# Nanobody mutants against a Bacteroidales polyketide cyclase

Target, a polyketide cyclase from Bacteroidales: MDKQIKSTICATLNCNIQTVWKVVTSLNDYSWRSDIVSISFSDKRHFTERNSDDIITHFIVRVFEPYSQYSFDLDNKNLYGTWTGYFKQVDTKTEIKFIEMISVKKWWLYPFAKWYLKKQQKQYVSDLQRKCERYE

Starting nanobody, numbered sequentially along the chain: QVQLQESGGGLVQAGGSLRLSCAASGTTSSIDVMGWYRQAPGKERELVAGIPSDGSTIYADSVKSRFTISRDNAKNTVYLQMNSLKPEDTAVYYCAAIIFGGGPRPYWGQGTQVTVSS

Predicted starting complex, target first:
């Protein structure tokens, strides 16, 4: 069996679902992300992110259901797997649930991978919350 | 680049203690985890203990309760206190610095021999 690590984060964001969806799915406006330097894309289904350590992560979009579900495969030197985002409007706010199912390519990374995924999820949601506050 | 300097290995009787140190220098702000791995003759290198940047700790089952990992952030130094040592703990101990967004391997120290005699 392949060893796979699951990490989930839930949050309530203080902006409407149309704004959250736009921010999360935009390939042009990534300035709100503190963890990446740039995004390059040939189309809306295939894109890459470069982080500050020059690691390139490749993404293939699998699900694009506006205002409901967004998911993609991801792959880089150290890890691969899937990211899935669920979105739900609740009153004037948006509930999100982001799930990563990740396998690490290097045996020495495995003991710490869940810690790393949670750290990255917290950073992503923190950045997203900050961006949403600017729309209010 | 990260450089690691290990110290503290040696020969000790079963039941004894040793304390390993590993100082990191260079571009250390990106390090996600510092830790210790070990390799006994004829065996693969294995995790002993790790300490992520938030101060949490992770131990291999075989050393839990006997070994304690700690970190001095001001000195970028990690310590492994090894108590109740057993002959099975005999190995070369390697300090490691892990950057998840980094290259294909961790930064490794040169290794320090720990030998536990019965």
């Amino acid at each position: 069996m392949d060893k796979q690590i699951k990490s989930t984060i839930c949050a309530t964001l203080n902006c409407n679902i149309q704004t959250v969806w736009k921010v999360v799915t935009s390939l042009n406006d990534y300035s709100w992300r503190s963890d990446i330097v740039s995004i390059s894309f040939s189309d809306k289904r295939h894109f890459t992110e470069r982080n500050s350590d020059d690691i390139i992560t490749h993404f293939i979009v699998r699900v694009f259901e506006p205002y409901s579900q967004y998911s993609f495969d991801l792959d880089n030197k150290n890890l691969y797997g899937t990211w899935t985002g669920y979105f739900k409007q609740v009153d004037t706010k948006t509930e999100i649930k982001f799930i990563e199912m990740i396998s690490v390519k290097k045996w020495w990374l495995y003991p710490f991978a869940k810690w790393y995924l949670k750290k990255q999820q917290k950073q992503y949601v923190s950045d997203l919350q900050r961006k949403c506050e600017r729309y209010e | 680049q990260v450089q690691l300097q290990e110290s503290g290995g040696g020969l000790v009787q079963a039941g004894g203690s040793l304390r390993l140190s590993c100082a990191a220098s260079g571009t250390t702000s990106s390090i996600d985890v510092m830790g210790w791995y070990r390799q006994a003759p004829g065996k693969e290198r294995e995790l002993v203990a790790g300490i992520p940047s938030d101060g949490s700790t992770i131990y291999a089952d075989s050393v839990k309760s006997r070994f304690t990992i700690s970190r001095d952030n001001a000195k970028n130094t990690v310590y492994l206190q090894m108590n109740s040592l057993k002959p099975e703990d005999t190995a070369v101990y390697y300090c490691a610095a892990i950057i998840f967004g980094g290259g294909p391997r961790p930064y490794w120290g040169q290794g320090t021999q720990v030998t536990v005699s019965s």

All structures and outcomes below were computed, and none was confirmed by experiment.

## 1. Positions 102 and 106

Changing G to Q at position 102 and P to V at position 106, both in CDR3, was predicted to boost binding. The pose shifted, and Q102 reached target D35 and D53 and made a backbone hydrogen bond to target N51, where glycine had only grazed the surface. V106 kept proline's contact with target W108. This mutant became the parent.

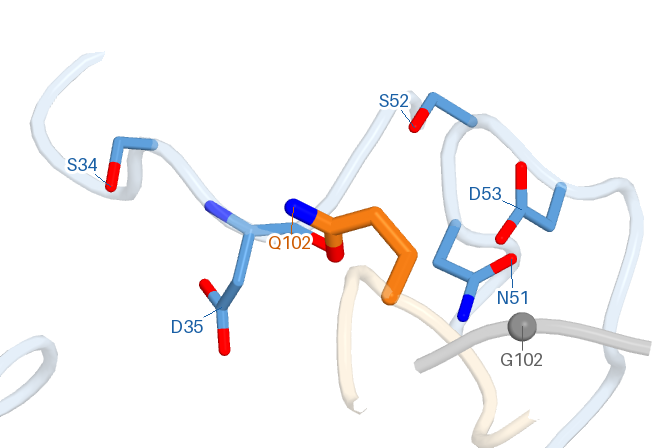
G to Q at position 102 near target D35, N51 and D53, with the old side chain gray, the new one orange and target residues blue. The close-ups each come from a single predicted structure, whose polar contacts are dashed; some don't hold up in repeat predictions, and the text doesn't count them.

## 2. Positions 32 and 100

With D to E at position 32 (CDR1) and F to Y at position 100 (CDR3), the modelled interaction got much weaker. E32 retained the salt bridge to target K119, but Y100 lost target W115, and binder Y37 no longer rested against target W108. Neither mutation could be singled out, and neither was kept.

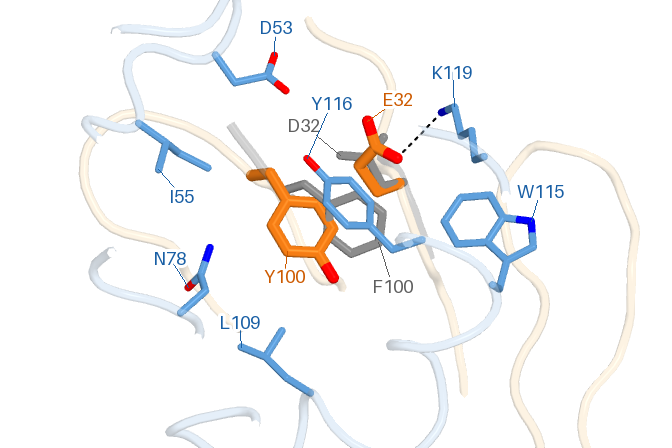
D to E at position 32 and F to Y at position 100, with target L109, W115, Y116 and K119.

## 3. Positions 101 and 105

The CDR3 mutant carrying G to A at position 101 and R to N at position 105 outperformed the parent in silico. In a shifted pose, the A101 backbone hydrogen-bonded to target N51. Whereas arginine had made little contact, N105 hydrogen-bonded to target N78 and W108 and touched L109, suggesting that a short amide suited this spot. Both mutations were carried forward.

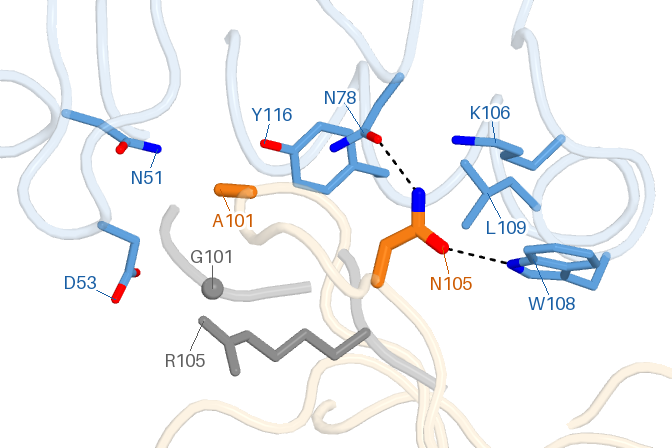
G to A at position 101 and R to N at position 105, with target N51, N78, W108 and L109.

## 4. Positions 50 and 102

Mutating G to E at position 50 (CDR2) and Q to Y at position 102 was predicted to destabilize the complex greatly. No reliable pose emerged, leaving the cause uncertain. In the parent, which was retained, G50 lay near target F112, plausibly a poor place for a charge, and Q102 hydrogen-bonded to target D53.

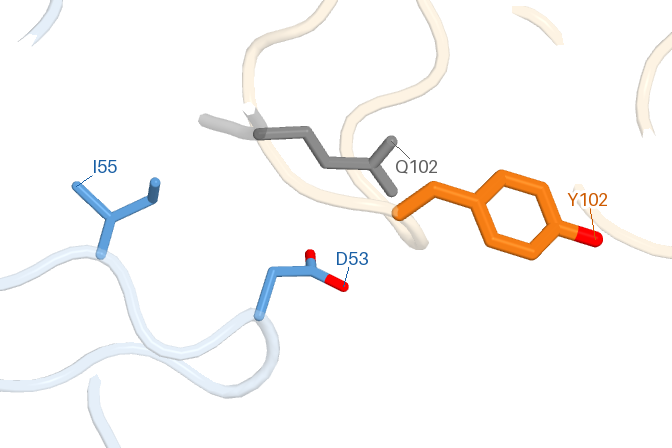
Q to Y at position 102, overlaid on the parent's pose near target D53 and I55.

## 5. Positions 100 and 103

F to P at position 100 with G to R at position 103 was predicted to weaken binding. Proline touched only target D53, giving up phenylalanine's contacts with target L109, F112, A113 and Y116 and its backbone hydrogen bond to N78. R103 also brought a positive charge close to target K77. Both effects may have contributed, and the parent stood.

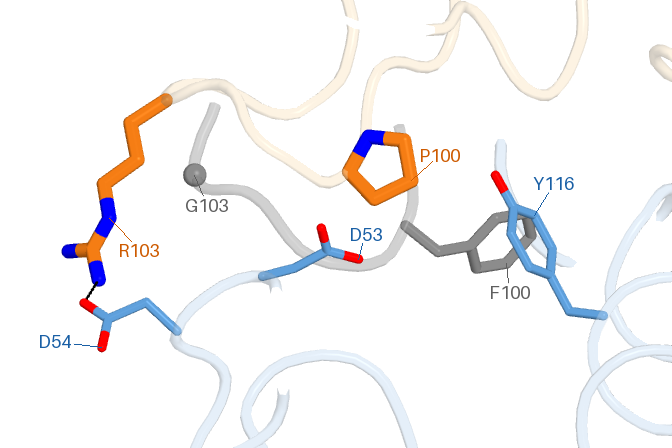
F to P at position 100 and G to R at position 103, with target D53, D54 and Y116.

## 6. Positions 32 and 101

Predicted binding fell sharply after D to W at position 32 and A to T at position 101. W32 lay against target L109, W115 and Y116 but could not form the salt bridge to K119, and T101 lost the backbone bond to target N51. The added hydrophobic contact apparently did not offset these losses, and the mutant was dropped.

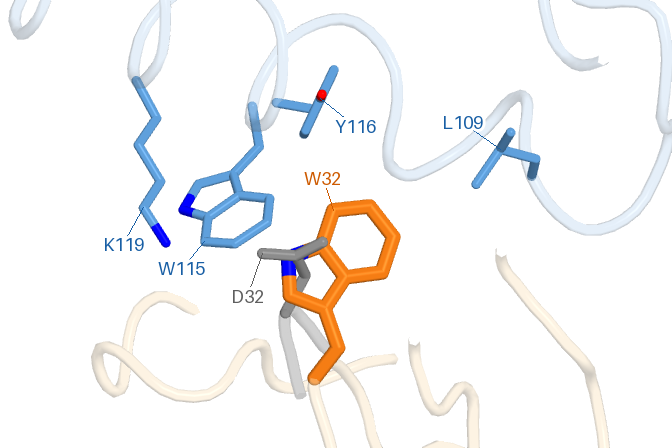
D to W at position 32, with target L109, W115, Y116 and K119.

## 7. Positions 52 and 106

Replacing P with F at position 52 (CDR2) and V with K at position 106 gave a mutant that underperformed badly in silico. F52 added target F112 to its contact with W115, and K106 still met target W108. However, binder V33 lost target W115 and Q102 lost its hydrogen bond to target D53, so the larger residues may have displaced neighbors. The parent was unchanged.

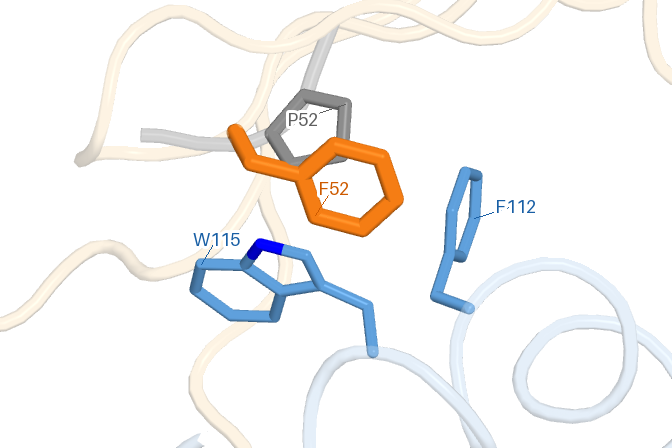
P to F at position 52, with target F112 and W115.

## 8. Positions 54 and 105

D to G at position 54 (CDR2) and N to T at position 105 were together predicted to diminish binding substantially. Glycine lost aspartate's hydrogen bond to target W115, while threonine, perhaps too short, lost those to target N78 and W108. Binder F100 also slipped away from target L109 and F112. Neither mutation was kept.

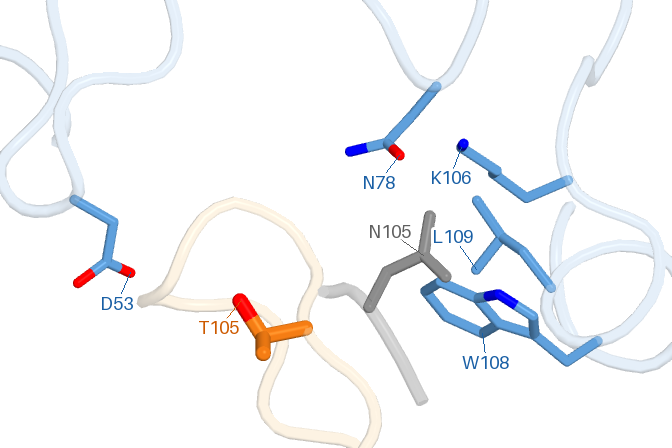
N to T at position 105, with target N78, W108 and L109.

## 9. Positions 53 and 100

The modelled interaction became far weaker with S to I at position 53 (CDR2) and F to T at position 100. Like serine, I53 only brushed target W115. T100 hydrogen-bonded to target K119 and still touched Y116 but lost L109, F112 and A113, probably because it could not span that hydrophobic patch. The parent was retained.

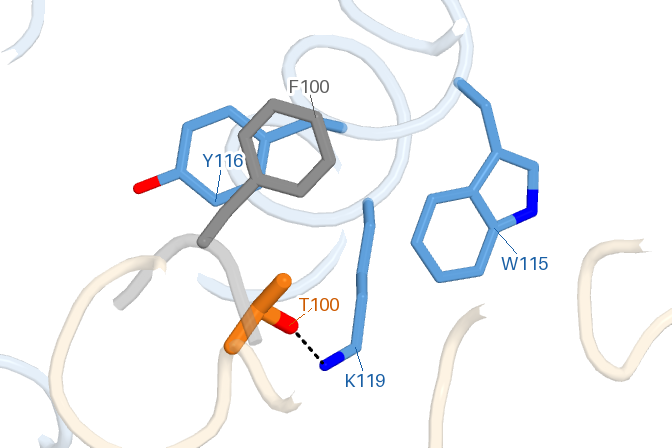
F to T at position 100, with target W115, Y116 and K119.

## 10. Positions 33 and 53

Changing V to W at position 33 (CDR1) and S to V at position 53 was predicted to destabilize the complex severely. W33 exchanged target W115 for P111, and V53 made no lasting contact. The pose moved and binder L47 and I58 lost target F112, consistent with crowding by the bulky indole. The mutant was discarded.

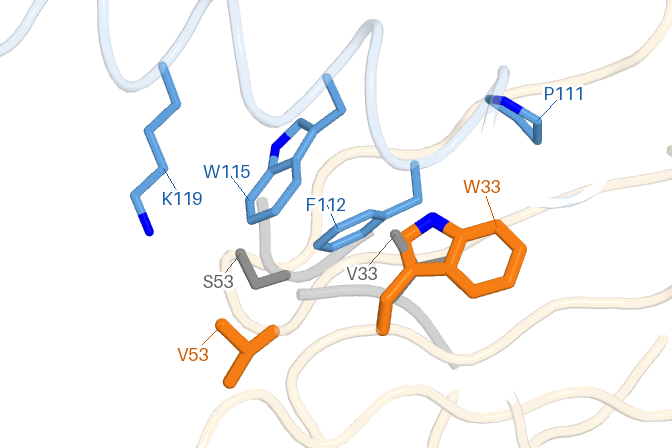
V to W at position 33 and S to V at position 53, with target P111, F112 and W115.

## 11. Positions 100 and 105

A mutant with F to Y at position 100 and N to L at position 105 fell far below the parent in silico. Y100 kept most of phenylalanine's contacts and added a hydrogen bond to the backbone of target L109. L105, lacking an amide, lost its hold on target N78, W108 and L109, making it the likelier cause. The parent stood.

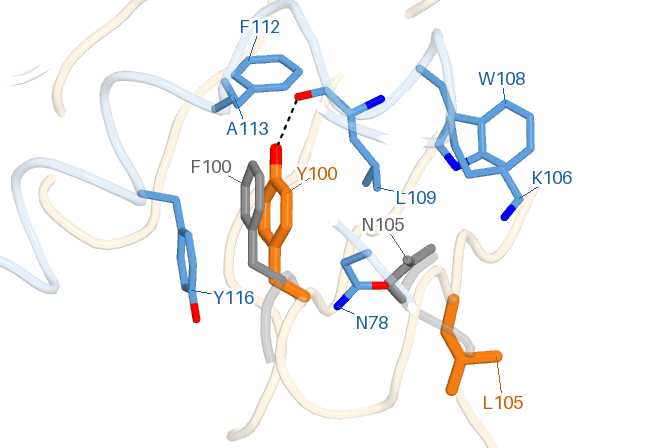
F to Y at position 100 and N to L at position 105, with target N78, W108, L109 and F112.

## 12. Positions 53 and 100

S to I at position 53, combined with F to Q at position 100, was predicted to weaken binding greatly. I53 now rested on target W115, but Q100 kept only target Y116, and binder A101 and Q102 lost their hydrogen bonds to target N51 and D53. An aromatic ring at 100 thus seemed to help seat the loop. Both mutations were dropped.

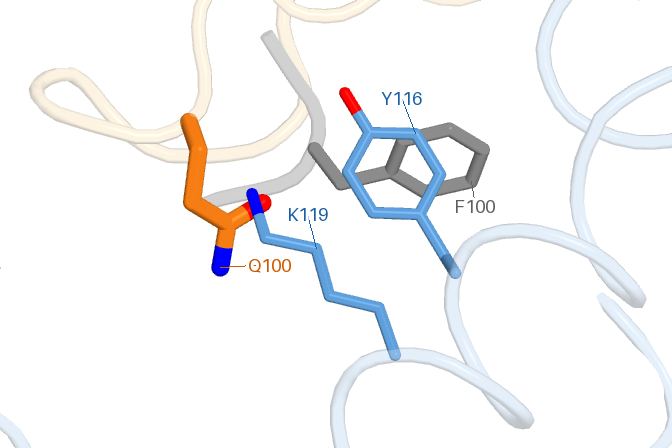
F to Q at position 100, with target Y116 and K119.

## 13. Positions 100 and 103

The modelled interaction got stronger with F to Y at position 100 and G to P at position 103. Y100 preserved all of phenylalanine's contacts and added hydrogen bonds to the backbone of target L109 and A113. P103 settled against target I55, which glycine had scarcely reached, and may have stiffened the loop. The pair entered the parent, with their separate contributions unresolved.

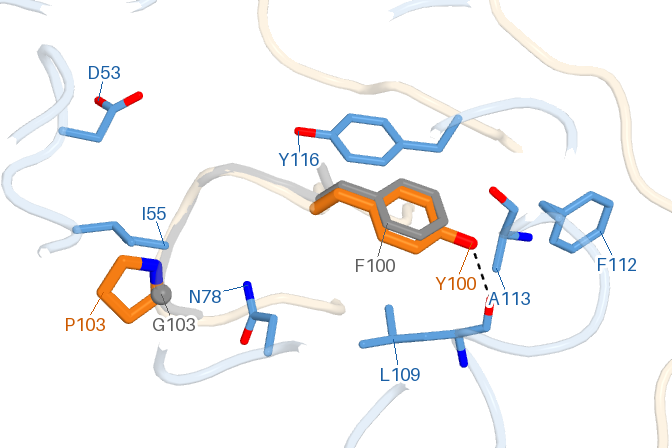
F to Y at position 100 and G to P at position 103, with target I55, L109 and A113.

## 14. Positions 33 and 99

Mutating V to F at position 33 and I to Q at position 99 (CDR3) was predicted to diminish binding drastically. The pose was too uncertain for contacts to explain this. Binder I99 had hardly met the target, whereas V33 had sat against target F112 and W115, where a ring may again have been too large. The parent was kept.

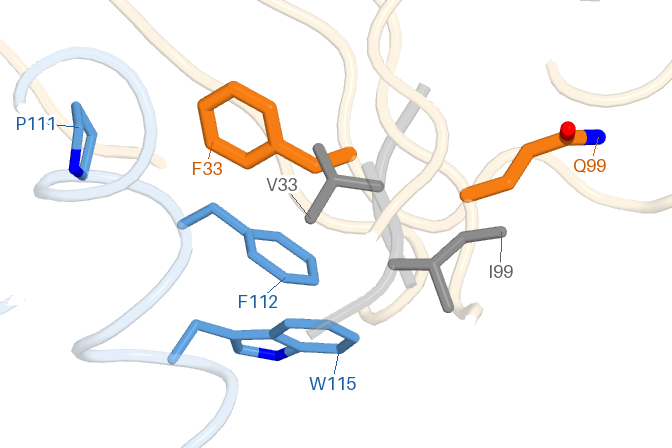
V to F at position 33 and I to Q at position 99, with target P111, F112 and W115.

## 15. Positions 100 and 102

Y to F at position 100 with Q to S at position 102 left predicted binding essentially unchanged. F100 kept the hydrophobic contacts but lost the bonds to the backbone of target L109 and A113, and S102 touched target D53 without hydrogen-bonding. Those bonds therefore appeared dispensable here. The parent was not replaced.

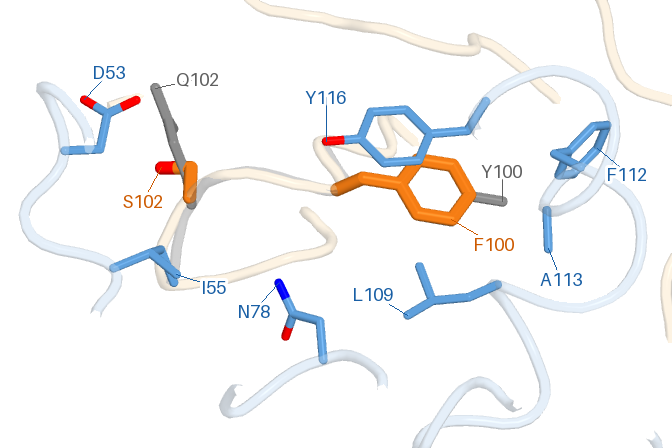
Y to F at position 100 and Q to S at position 102, with target D53, L109 and A113.

## 16. Positions 98 and 100

With I to L at position 98 and Y to G at position 100, both in CDR3, the mutant underperformed by a wide margin in silico. The pose shifted, and L98 moved from target F112 to W108 and Y116. Glycine lost all of tyrosine's contacts, again pointing to a need for the ring. Neither mutation was kept.

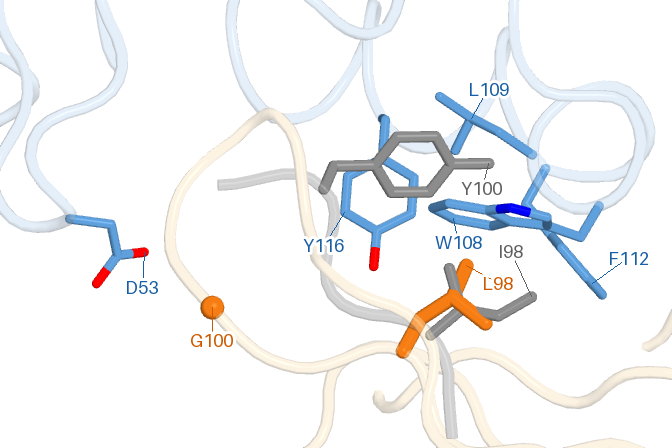
I to L at position 98 and Y to G at position 100, with target W108, L109, F112 and Y116.

## Final design and target preferences

The best design was mutant 13, which had a confidently modelled interface and far outperformed the starting nanobody in silico. It differed only in CDR3, carrying Y100, A101, Q102, P103, N105 and V106.

Final sequence: QVQLQESGGGLVQAGGSLRLSCAASGTTSSIDVMGWYRQAPGKERELVAGIPSDGSTIYADSVKSRFTISRDNAKNTVYLQMNSLKPEDTAVYYCAAIIYAQPPNVYWGQGTQVTVSS

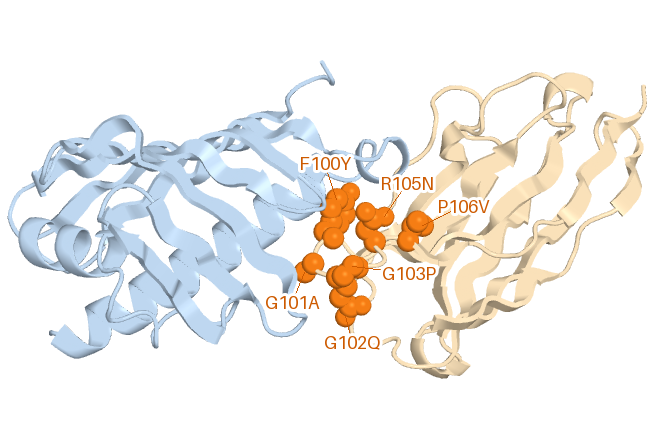
The final complex, with the target pale blue, the binder pale orange and side chains that differ from the start as orange spheres.

The predictions favored covering the target's aromatic, helical surface with an F or Y ring at binder position 100, against target L109, F112, A113 and Y116. Compact V33 and P52 met target W115, while framework Y37, R45 and L47 covered target W107, W108, P111 and F112. The favored polar anchors were short side chains: N105 bonding to target N78 and W108, D32 pairing with target K119, and D54 bonding to target W115. A101, Q or S at 102, and P103 fitted beside target N51, D53 and I55.

Because mutations came in pairs, these preferences remained inferences. The predictions disfavored non-aromatic residues at binder position 100, rings at 33 or 52, replacement of D32, D54 or N105, and positive charge near target K77.